A glutamine sits in the middle of this site, on an exposed helix of a restriction endonuclease from Bacillaceae, with valines nearby and charged side chains farther out. An 80-residue minibinder is modelled against this surface. Every structure and verdict here reflects how a prediction model sees the interface, and none comes from an experiment.

Target sequence: MDIVRESRLKRSDINDIDEMSGNKFEEYLLVLLKGRGYKVKLTPKTGDYGADLILLTNNKKIVVQAKRYKKNVGVRAVQEIVSAQKYYKADECWVITNSFFTNQAIKLASSNHVRLINRSELIDWMIKYNKSA

Starting binder: MTLEEALERVLALAFENGAEVEKSENGYFVYIGGNAFFFFARFEEEDGEDEEEAEEDEAEYFAWMREFRRRLEEYRRARQ

Modelled complex:
């Protein structure tokens, strides 16, 4: 991703996120998470096992699924990222969305130690990122 | 079909096809050629839960089961 494209993605707001394709949202999250101090890579299209991003920090590997949805994110996302965590042998697994999660997805994530980042937390990350840039 | 019946069917398909199954605290991992598929063991029911949302989550569980079956069939055909 070039510097010009990163600069434009950095200036995105939540309304821009709501209009992104899923692939563009993944690229946005890569920029955002790099700004939060992670080493970040997109997973390969070939051999993708339910994770969109891999984060590396402090000897930890984190697998992330990105869900750009109009509706609440349900239990399937949680099942997918737990499956991906096993495949990638990751220390943590996260689901990040521009939306919210169903009650069952929240309970399942809690039981399986999946971190959920919903619209409200994503907005907070975006605000802090823009202030620190 | 209930979620318990769906899980039982996943486990039966795994057994019938020689797929490795690993029990975890919260469900089962079923392996197809090194790819893991996690199936949680049950929903937690609560009073006052949105019925439409619950039905959508059940449908997502069944969709995950159908994806598992599709991947299993692909794996079987590739090895024939």
């Amino acid at each position: 991703m070039d510097i010009v494209r990163e600069s434009r993605l950095k200036r995105s707001d939540i309304n821009d996120i709501d209009e992104m394709s899923g692939n563009k949202f993944e690229e946005y999250l890569l920029v955002l998470l790099k700004g939060r101090g992670y080493k970040v890579k997109l997973t390969p299209k070939t051999g993708d096992y339910g994770a969109d991003l891999i984060l590396l920090t402090n000897n930890k590997k984190i697998v992330v699924q990105a869900k750009r949805y109009k509706k609440n994110v349900g239990v399937r996302a949680v099942q997918e990222i737990v499956s991906a965590q096993k495949y990638y042998k990751a220390d943590e697994c996260w689901v990040i969305t521009n939306s919210f999660f169903t009650n069952q997805a929240i309970k399942l994530a809690s039981s399986n130690h999946v971190r959920l980042i919903n619209r409200s937390e994503l907005i907070d990350w975006m605000i802090k990122y823009n202030k620190s840039a | 079909m209930t979620l318990e019946e769906a899980l039982e069917r996943v486990l039966a398909l795994a057994f019938e096809n020689g797929a490795e199954v690993e029990k975890s605290e919260n469900g089962y991992f079923v392996y197809i050629g090194g790819n893991a598929f996690f199936f949680f063991a049950r929903f937690e029911e609560e009073d006052g839960e949105d019925e439409e949302e619950a039905e959508e989550d059940e449908a997502e569980y069944f969709a995950w089961m159908r994806e598992f079956r599709r991947r299993l069939e692909e794996y079987r055909r590739a090895r024939q």

The glutamine is the target's Q79, which meets the binder's third strand, the following loop and its second helix. Each candidate is compared with its parent, the best design so far. All mutations are in the binder.

## Position 40

What does F to K at position 40 do? Predicted affinity decreases sharply. The parent's loop phenylalanine rests against the target's V75, Q79 and L108, while the candidate cannot be placed reliably. A charge probably suits this largely nonpolar patch poorly.

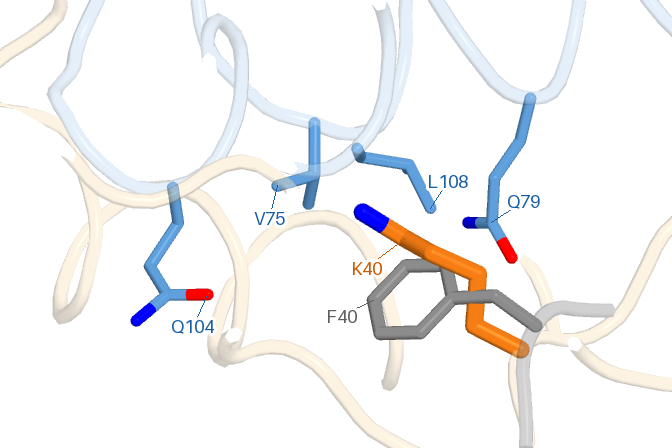
F to K at position 40, overlaid on the parent's pose near the target's V75, Q79 and L108, with the old side chain gray, the new one orange and target residues blue. The close-ups each come from a single predicted structure, whose polar contacts are dashed; the description keeps to bonds found in a majority of the models.

## Position 38

How does F to N at position 38, in the third strand, fare? The candidate is a much poorer predicted binder. Asparagine keeps the backbone hydrogen bond to the target's S83 and the contact with V82, but loses Q79 and N112. The ring's breadth seems to matter.

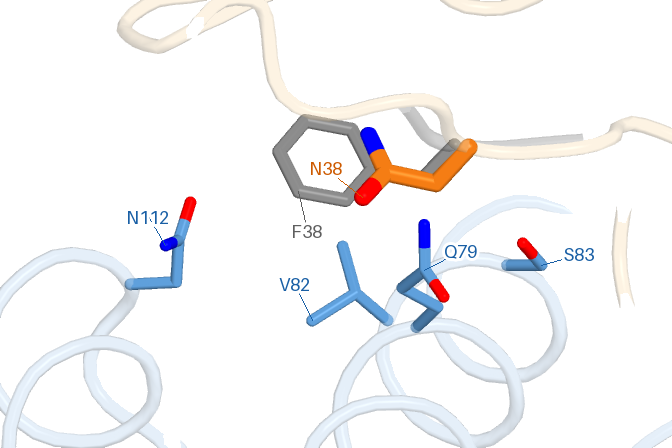
F to N at position 38, with the target's Q79, V82, S83 and N112.

## Positions 57 and 64

Can the second helix take D to T at position 57 with W to F at position 64? The predicted effect is strongly negative, and the pose becomes uncertain. The aspartate had hydrogen-bonded to the target's T102 and V75 backbone, and the tryptophan had covered R76, Q79 and E80. Either loss could be responsible.

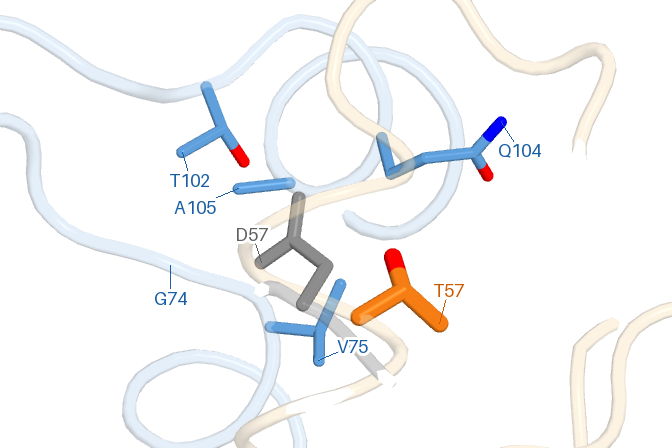
D to T at position 57, overlaid on the parent's pose near the target's V75 and T102.

## Positions 37 and 38

What about F to L at both positions 37 and 38? This is expected to reduce affinity. The binder's L37 gains the target's S83, K86 and Y87, but L38 only grazes S83, and the binder's F39 takes over contacts with V82 and N112. The strand appears to shift.

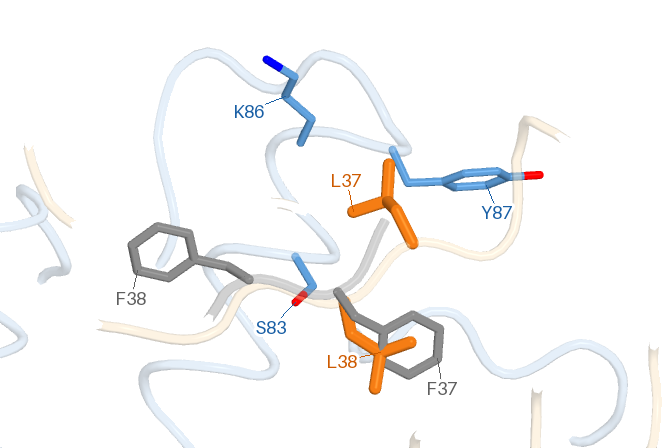
F to L at positions 37 and 38, with the parent overlaid on the new pose near the target's S83, K86 and Y87.

## Positions 35 and 44

What follows from N to R at position 35 with E to I at position 44? Predicted affinity increases, and the candidate becomes the parent. The strand's arginine keeps contact with the target's Y49 and adds a hydrogen bond to the D48 backbone. The loop's isoleucine keeps a backbone bond to Q104 and leans on K107. Either or both may help.

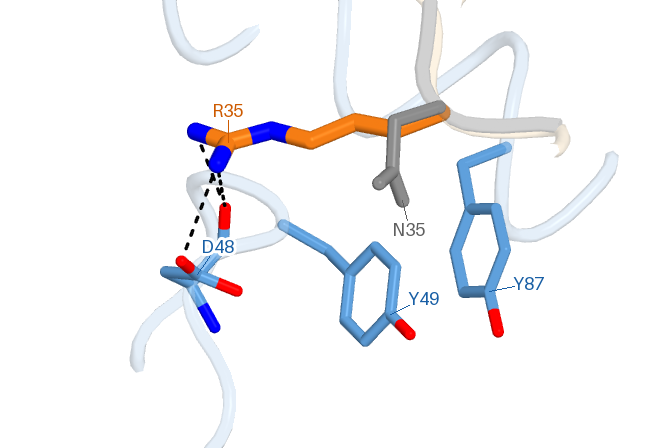
N to R at position 35, with the target's D48 and Y49.

## Position 46

Does E to Q at position 46 matter? Predicted affinity is essentially unchanged, so the parent stays. The loop loses a salt bridge to the target's K107, and glutamine merely brushes that lysine and N103. The charge pair seems dispensable, perhaps because water competes for it.

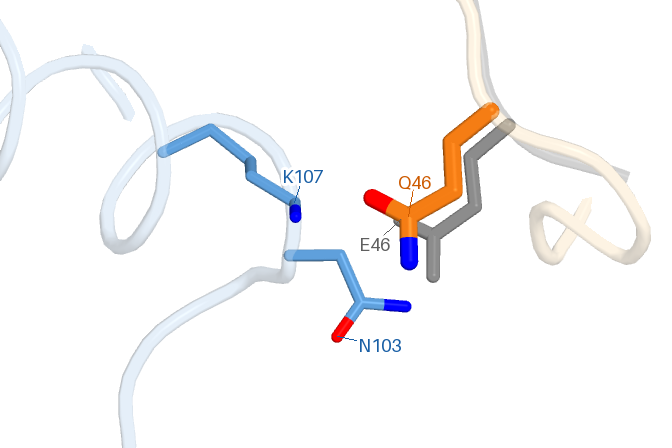
E to Q at position 46, with the target's N103 and K107.

## Position 63

What comes of A to Y at position 63, in the second helix? The predicted effect is negative. Tyrosine lies against the target's R76, which alanine hardly reached, but the binder's W64 loses that arginine. The new ring may simply displace a useful neighbour.

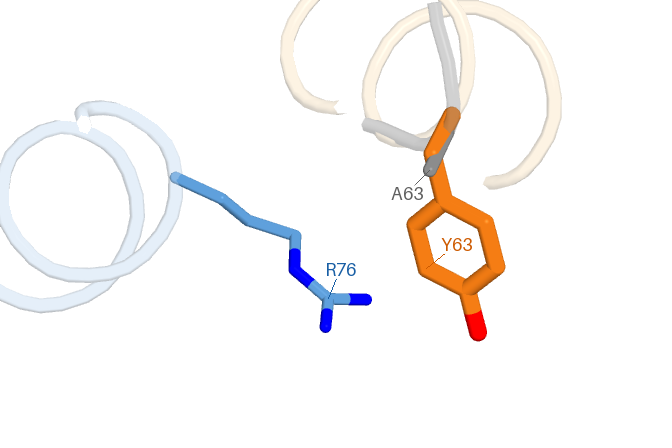
A to Y at position 63, with the target's R76.

## Positions 37 and 70

How do F to S at position 37 and R to Y at position 70 compare? They make a poorer predicted binder. Serine hydrogen-bonds to the target's S83 backbone, but the binder's R35, A36 and F38 lose Y49, K86 and V82 respectively. Position 70 has no lasting contact either way, so a disturbed strand is a plausible cause.

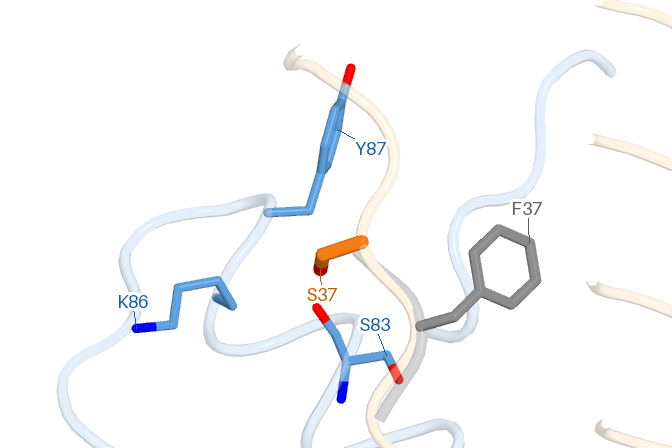
F to S at position 37, with the target's S83, K86 and Y87.

## Positions 45 and 53

What happens with E to L at position 45 and E to T at position 53? Predicted affinity decreases. The loop's leucine gains the target's Q104, while the binder's I44 loses K107. In the helix, threonine still meets the target's T102 but lacks glutamate's hydrogen bonds to N72 and the N103 backbone, probably being too short.

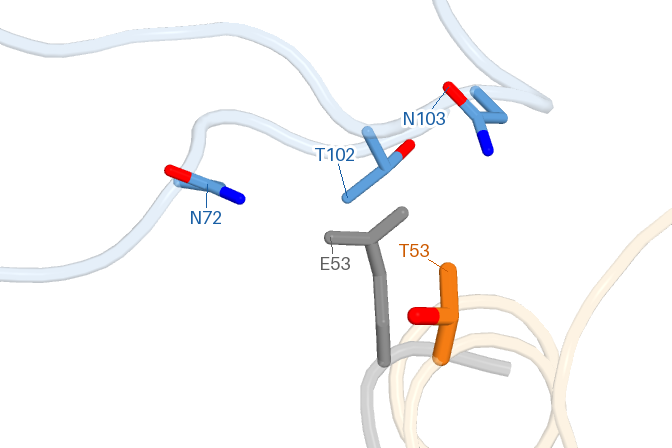
E to T at position 53, with the target's N72, T102 and N103.

## Positions 44 and 71

Where do I to N at position 44 and R to H at position 71 lead? They are expected to reduce affinity. Asparagine gives up isoleucine's hold on the target's Q104 and K107, and histidine loses a faint contact with D48. Contacts with K86 also thin, suggesting wider effects.

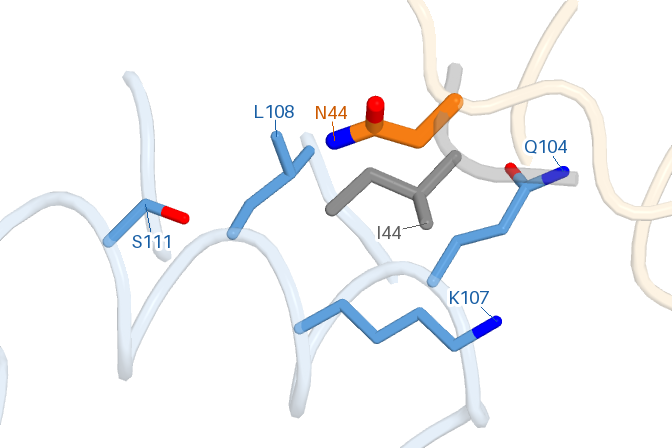
I to N at position 44, with the target's Q104 and K107.

## Position 36

What does A to P at position 36 do in the third strand? The candidate is a better predicted binder and becomes the parent. Proline keeps alanine's contact with the target's K86 and adds Y87, although some contacts elsewhere lapse. Its ring may fit against the tyrosine while stiffening the backbone.

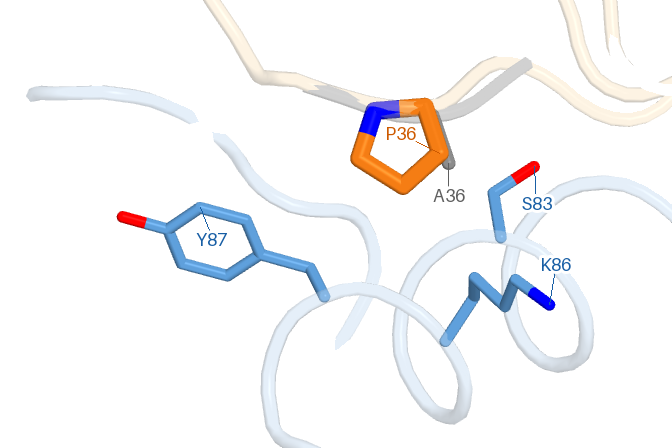
A to P at position 36, with the target's K86 and Y87.

## Positions 46 and 56

How does E to R at position 46 fare with E to L at position 56? Predicted affinity decreases steeply, with no dependable pose. Arginine replaces a salt bridge to the target's K107 with possible repulsion, which could cost more than neutral glutamine did. The binder's E56 had no stable contact, but its replacement may contribute.

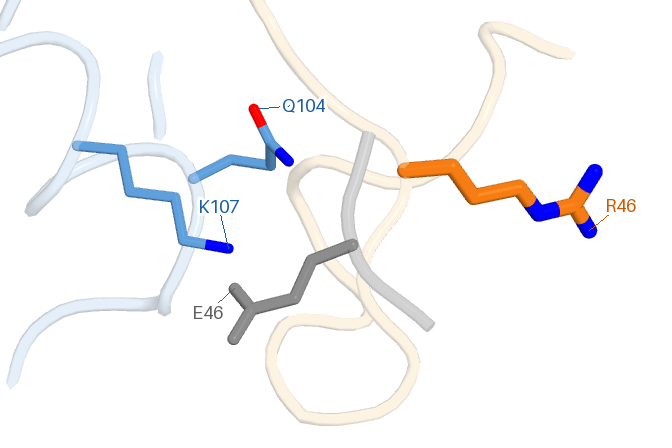
E to R at position 46, overlaid on the parent's pose near the target's Q104 and K107.

## Positions 64 and 69

What about W to Y at position 64 with R to L at position 69, both in the second helix? The pair is expected to enhance affinity and is carried forward. Tyrosine still covers the target's R76, Q79 and E80, and adds a hydrogen bond to S83, though the binder's E60 loses its bonds to the target backbone. Position 69 stays off the interface, making tyrosine the likelier cause, but it is not tested alone.

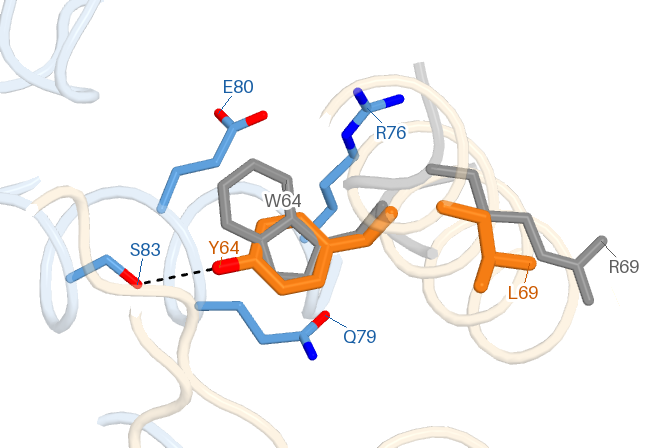
W to Y at position 64 and R to L at position 69, with the target's R76, Q79, E80 and S83.

## Positions 43 and 44

Can the loop take F to P at position 43 with I to E at position 44? The predicted effect is negative. Proline loses phenylalanine's contact with the target's V75 and scarcely reaches Q104. Glutamate retains only a backbone bond to K107. The lost nonpolar contact at either position could explain this.

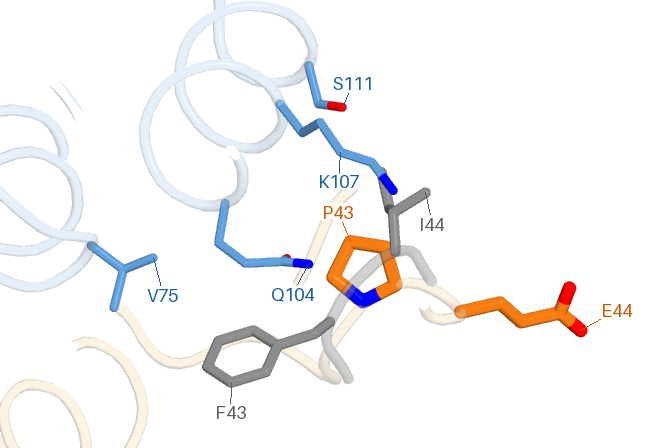
F to P at position 43 and I to E at position 44, with the target's V75, Q104 and K107.

## Position 60

What does E to G at position 60 change? Predicted affinity holds about steady, and the parent is kept. Glutamate lay against the target's R76, which glycine hardly meets. With its hydrogen bonds already gone, this helix side chain apparently contributes little.

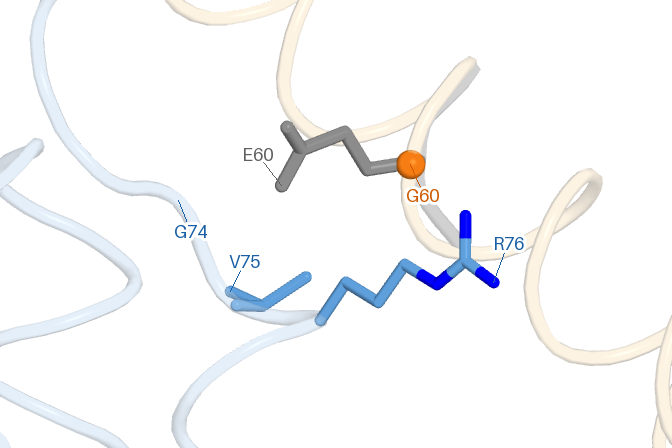
E to G at position 60, with the target's V75 and R76.

## Positions 26 and 38

How does N to R at position 26 combine with F to N at position 38? The result is a far poorer predicted binder. The loop's arginine trades the target's S111 for V82 and hydrogen bonds to Q85 and the N112 backbone. Asparagine again loses the ring's side-chain contacts with Q79 and N112, and its earlier solo result makes it the main suspect.

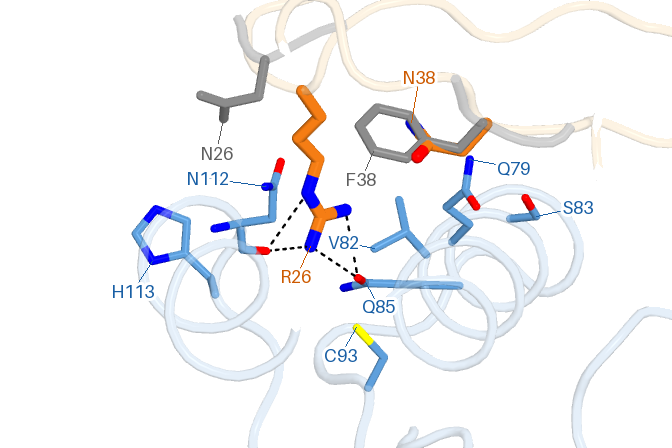
N to R at position 26 and F to N at position 38, with the target's Q79, V82, Q85 and N112.

## Positions 34 and 46

What comes of G to I at position 34 with E to Q at position 46, both in loops? The predicted effect is neutral, and neither is kept. Isoleucine settles against the target's Y87, which glycine only skimmed, while the binder's P36 loses S83. Glutamine drops an already faint contact with K107. These small changes may cancel.

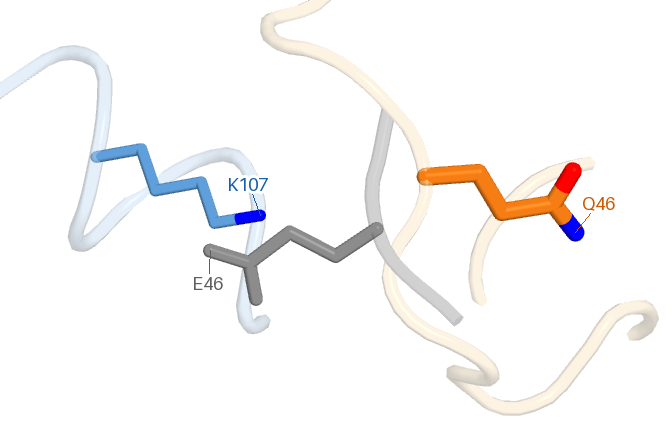
E to Q at position 46, with the target's K107.

## Positions 46 and 60

What follows from E to F at position 46 with E to L at position 60? This is expected to reduce affinity greatly, and the binder's placement becomes unreliable. The glutamates lay near the target's K107 and R76 respectively. Each proved replaceable before, so lost contacts do not explain the result, though two bulky nonpolar groups may suit these charged surroundings poorly.

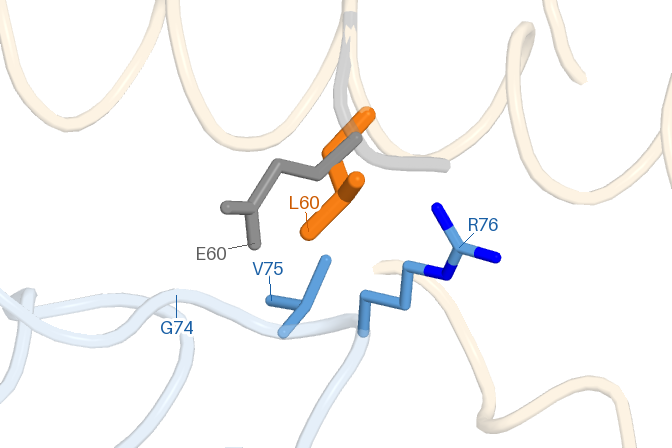
E to L at position 60, overlaid on the parent's pose near the target's V75 and R76.

## Positions 38 and 49

How do F to E at position 38 and E to R at position 49 fare? Predicted affinity decreases markedly. The strand's glutamate hydrogen-bonds to the target's S83 but abandons Q79, V82 and N112, and the binder's F39 moves in. The loop's arginine loses a hydrogen bond to Q104. Both may count, though the result fits the other replacements of F38.

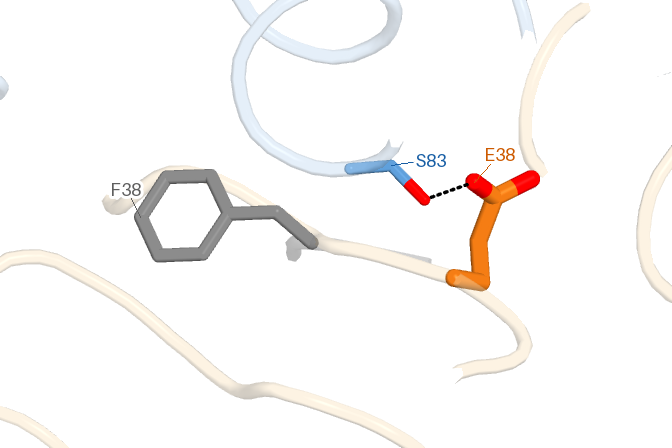
F to E at position 38, with the parent overlaid on the new pose near the target's S83.

## What the predictions favor

The best design carries N to R at position 35, A to P at position 36, E to I at position 44, W to Y at position 64 and R to L at position 69. It is a far better predicted binder than the start, with a confidently modelled interface.

Best binder: MTLEEALERVLALAFENGAEVEKSENGYFVYIGGRPFFFFARFIEEDGEDEEEAEEDEAEYFAYMREFLRRLEEYRRARQ

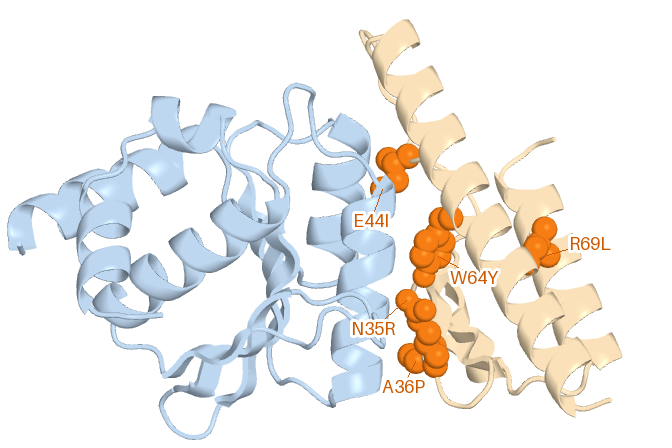
The final complex, with the target pale blue, the binder pale orange and side chains that differ from the start as orange spheres.

The predictions favor large nonpolar side chains over the target's V75, Q79, V82 and L108, above all the binder's F38 and F40, with F43 probably helping. They also favor proline at position 36 against the target's K86 and Y87.

Evidence from paired mutations is less certain. It supports the binder's R35 reaching toward the target's D48 and Y49, I44 against K107, and Y64 covering Q79 while bonding to S83. It also suggests keeping the binder's E53 and D57 as hydrogen-bond partners for the target's N72, T102 and nearby backbone.

Binder positions 46 and 60 tolerate glutamine and glycine respectively, but the predictions caution against arginine at 46 or bulky nonpolar groups at both. They disfavor polar or charged replacements at 38 and 40, a large ring at 63, and changes at 37 that appear to unsettle the strand.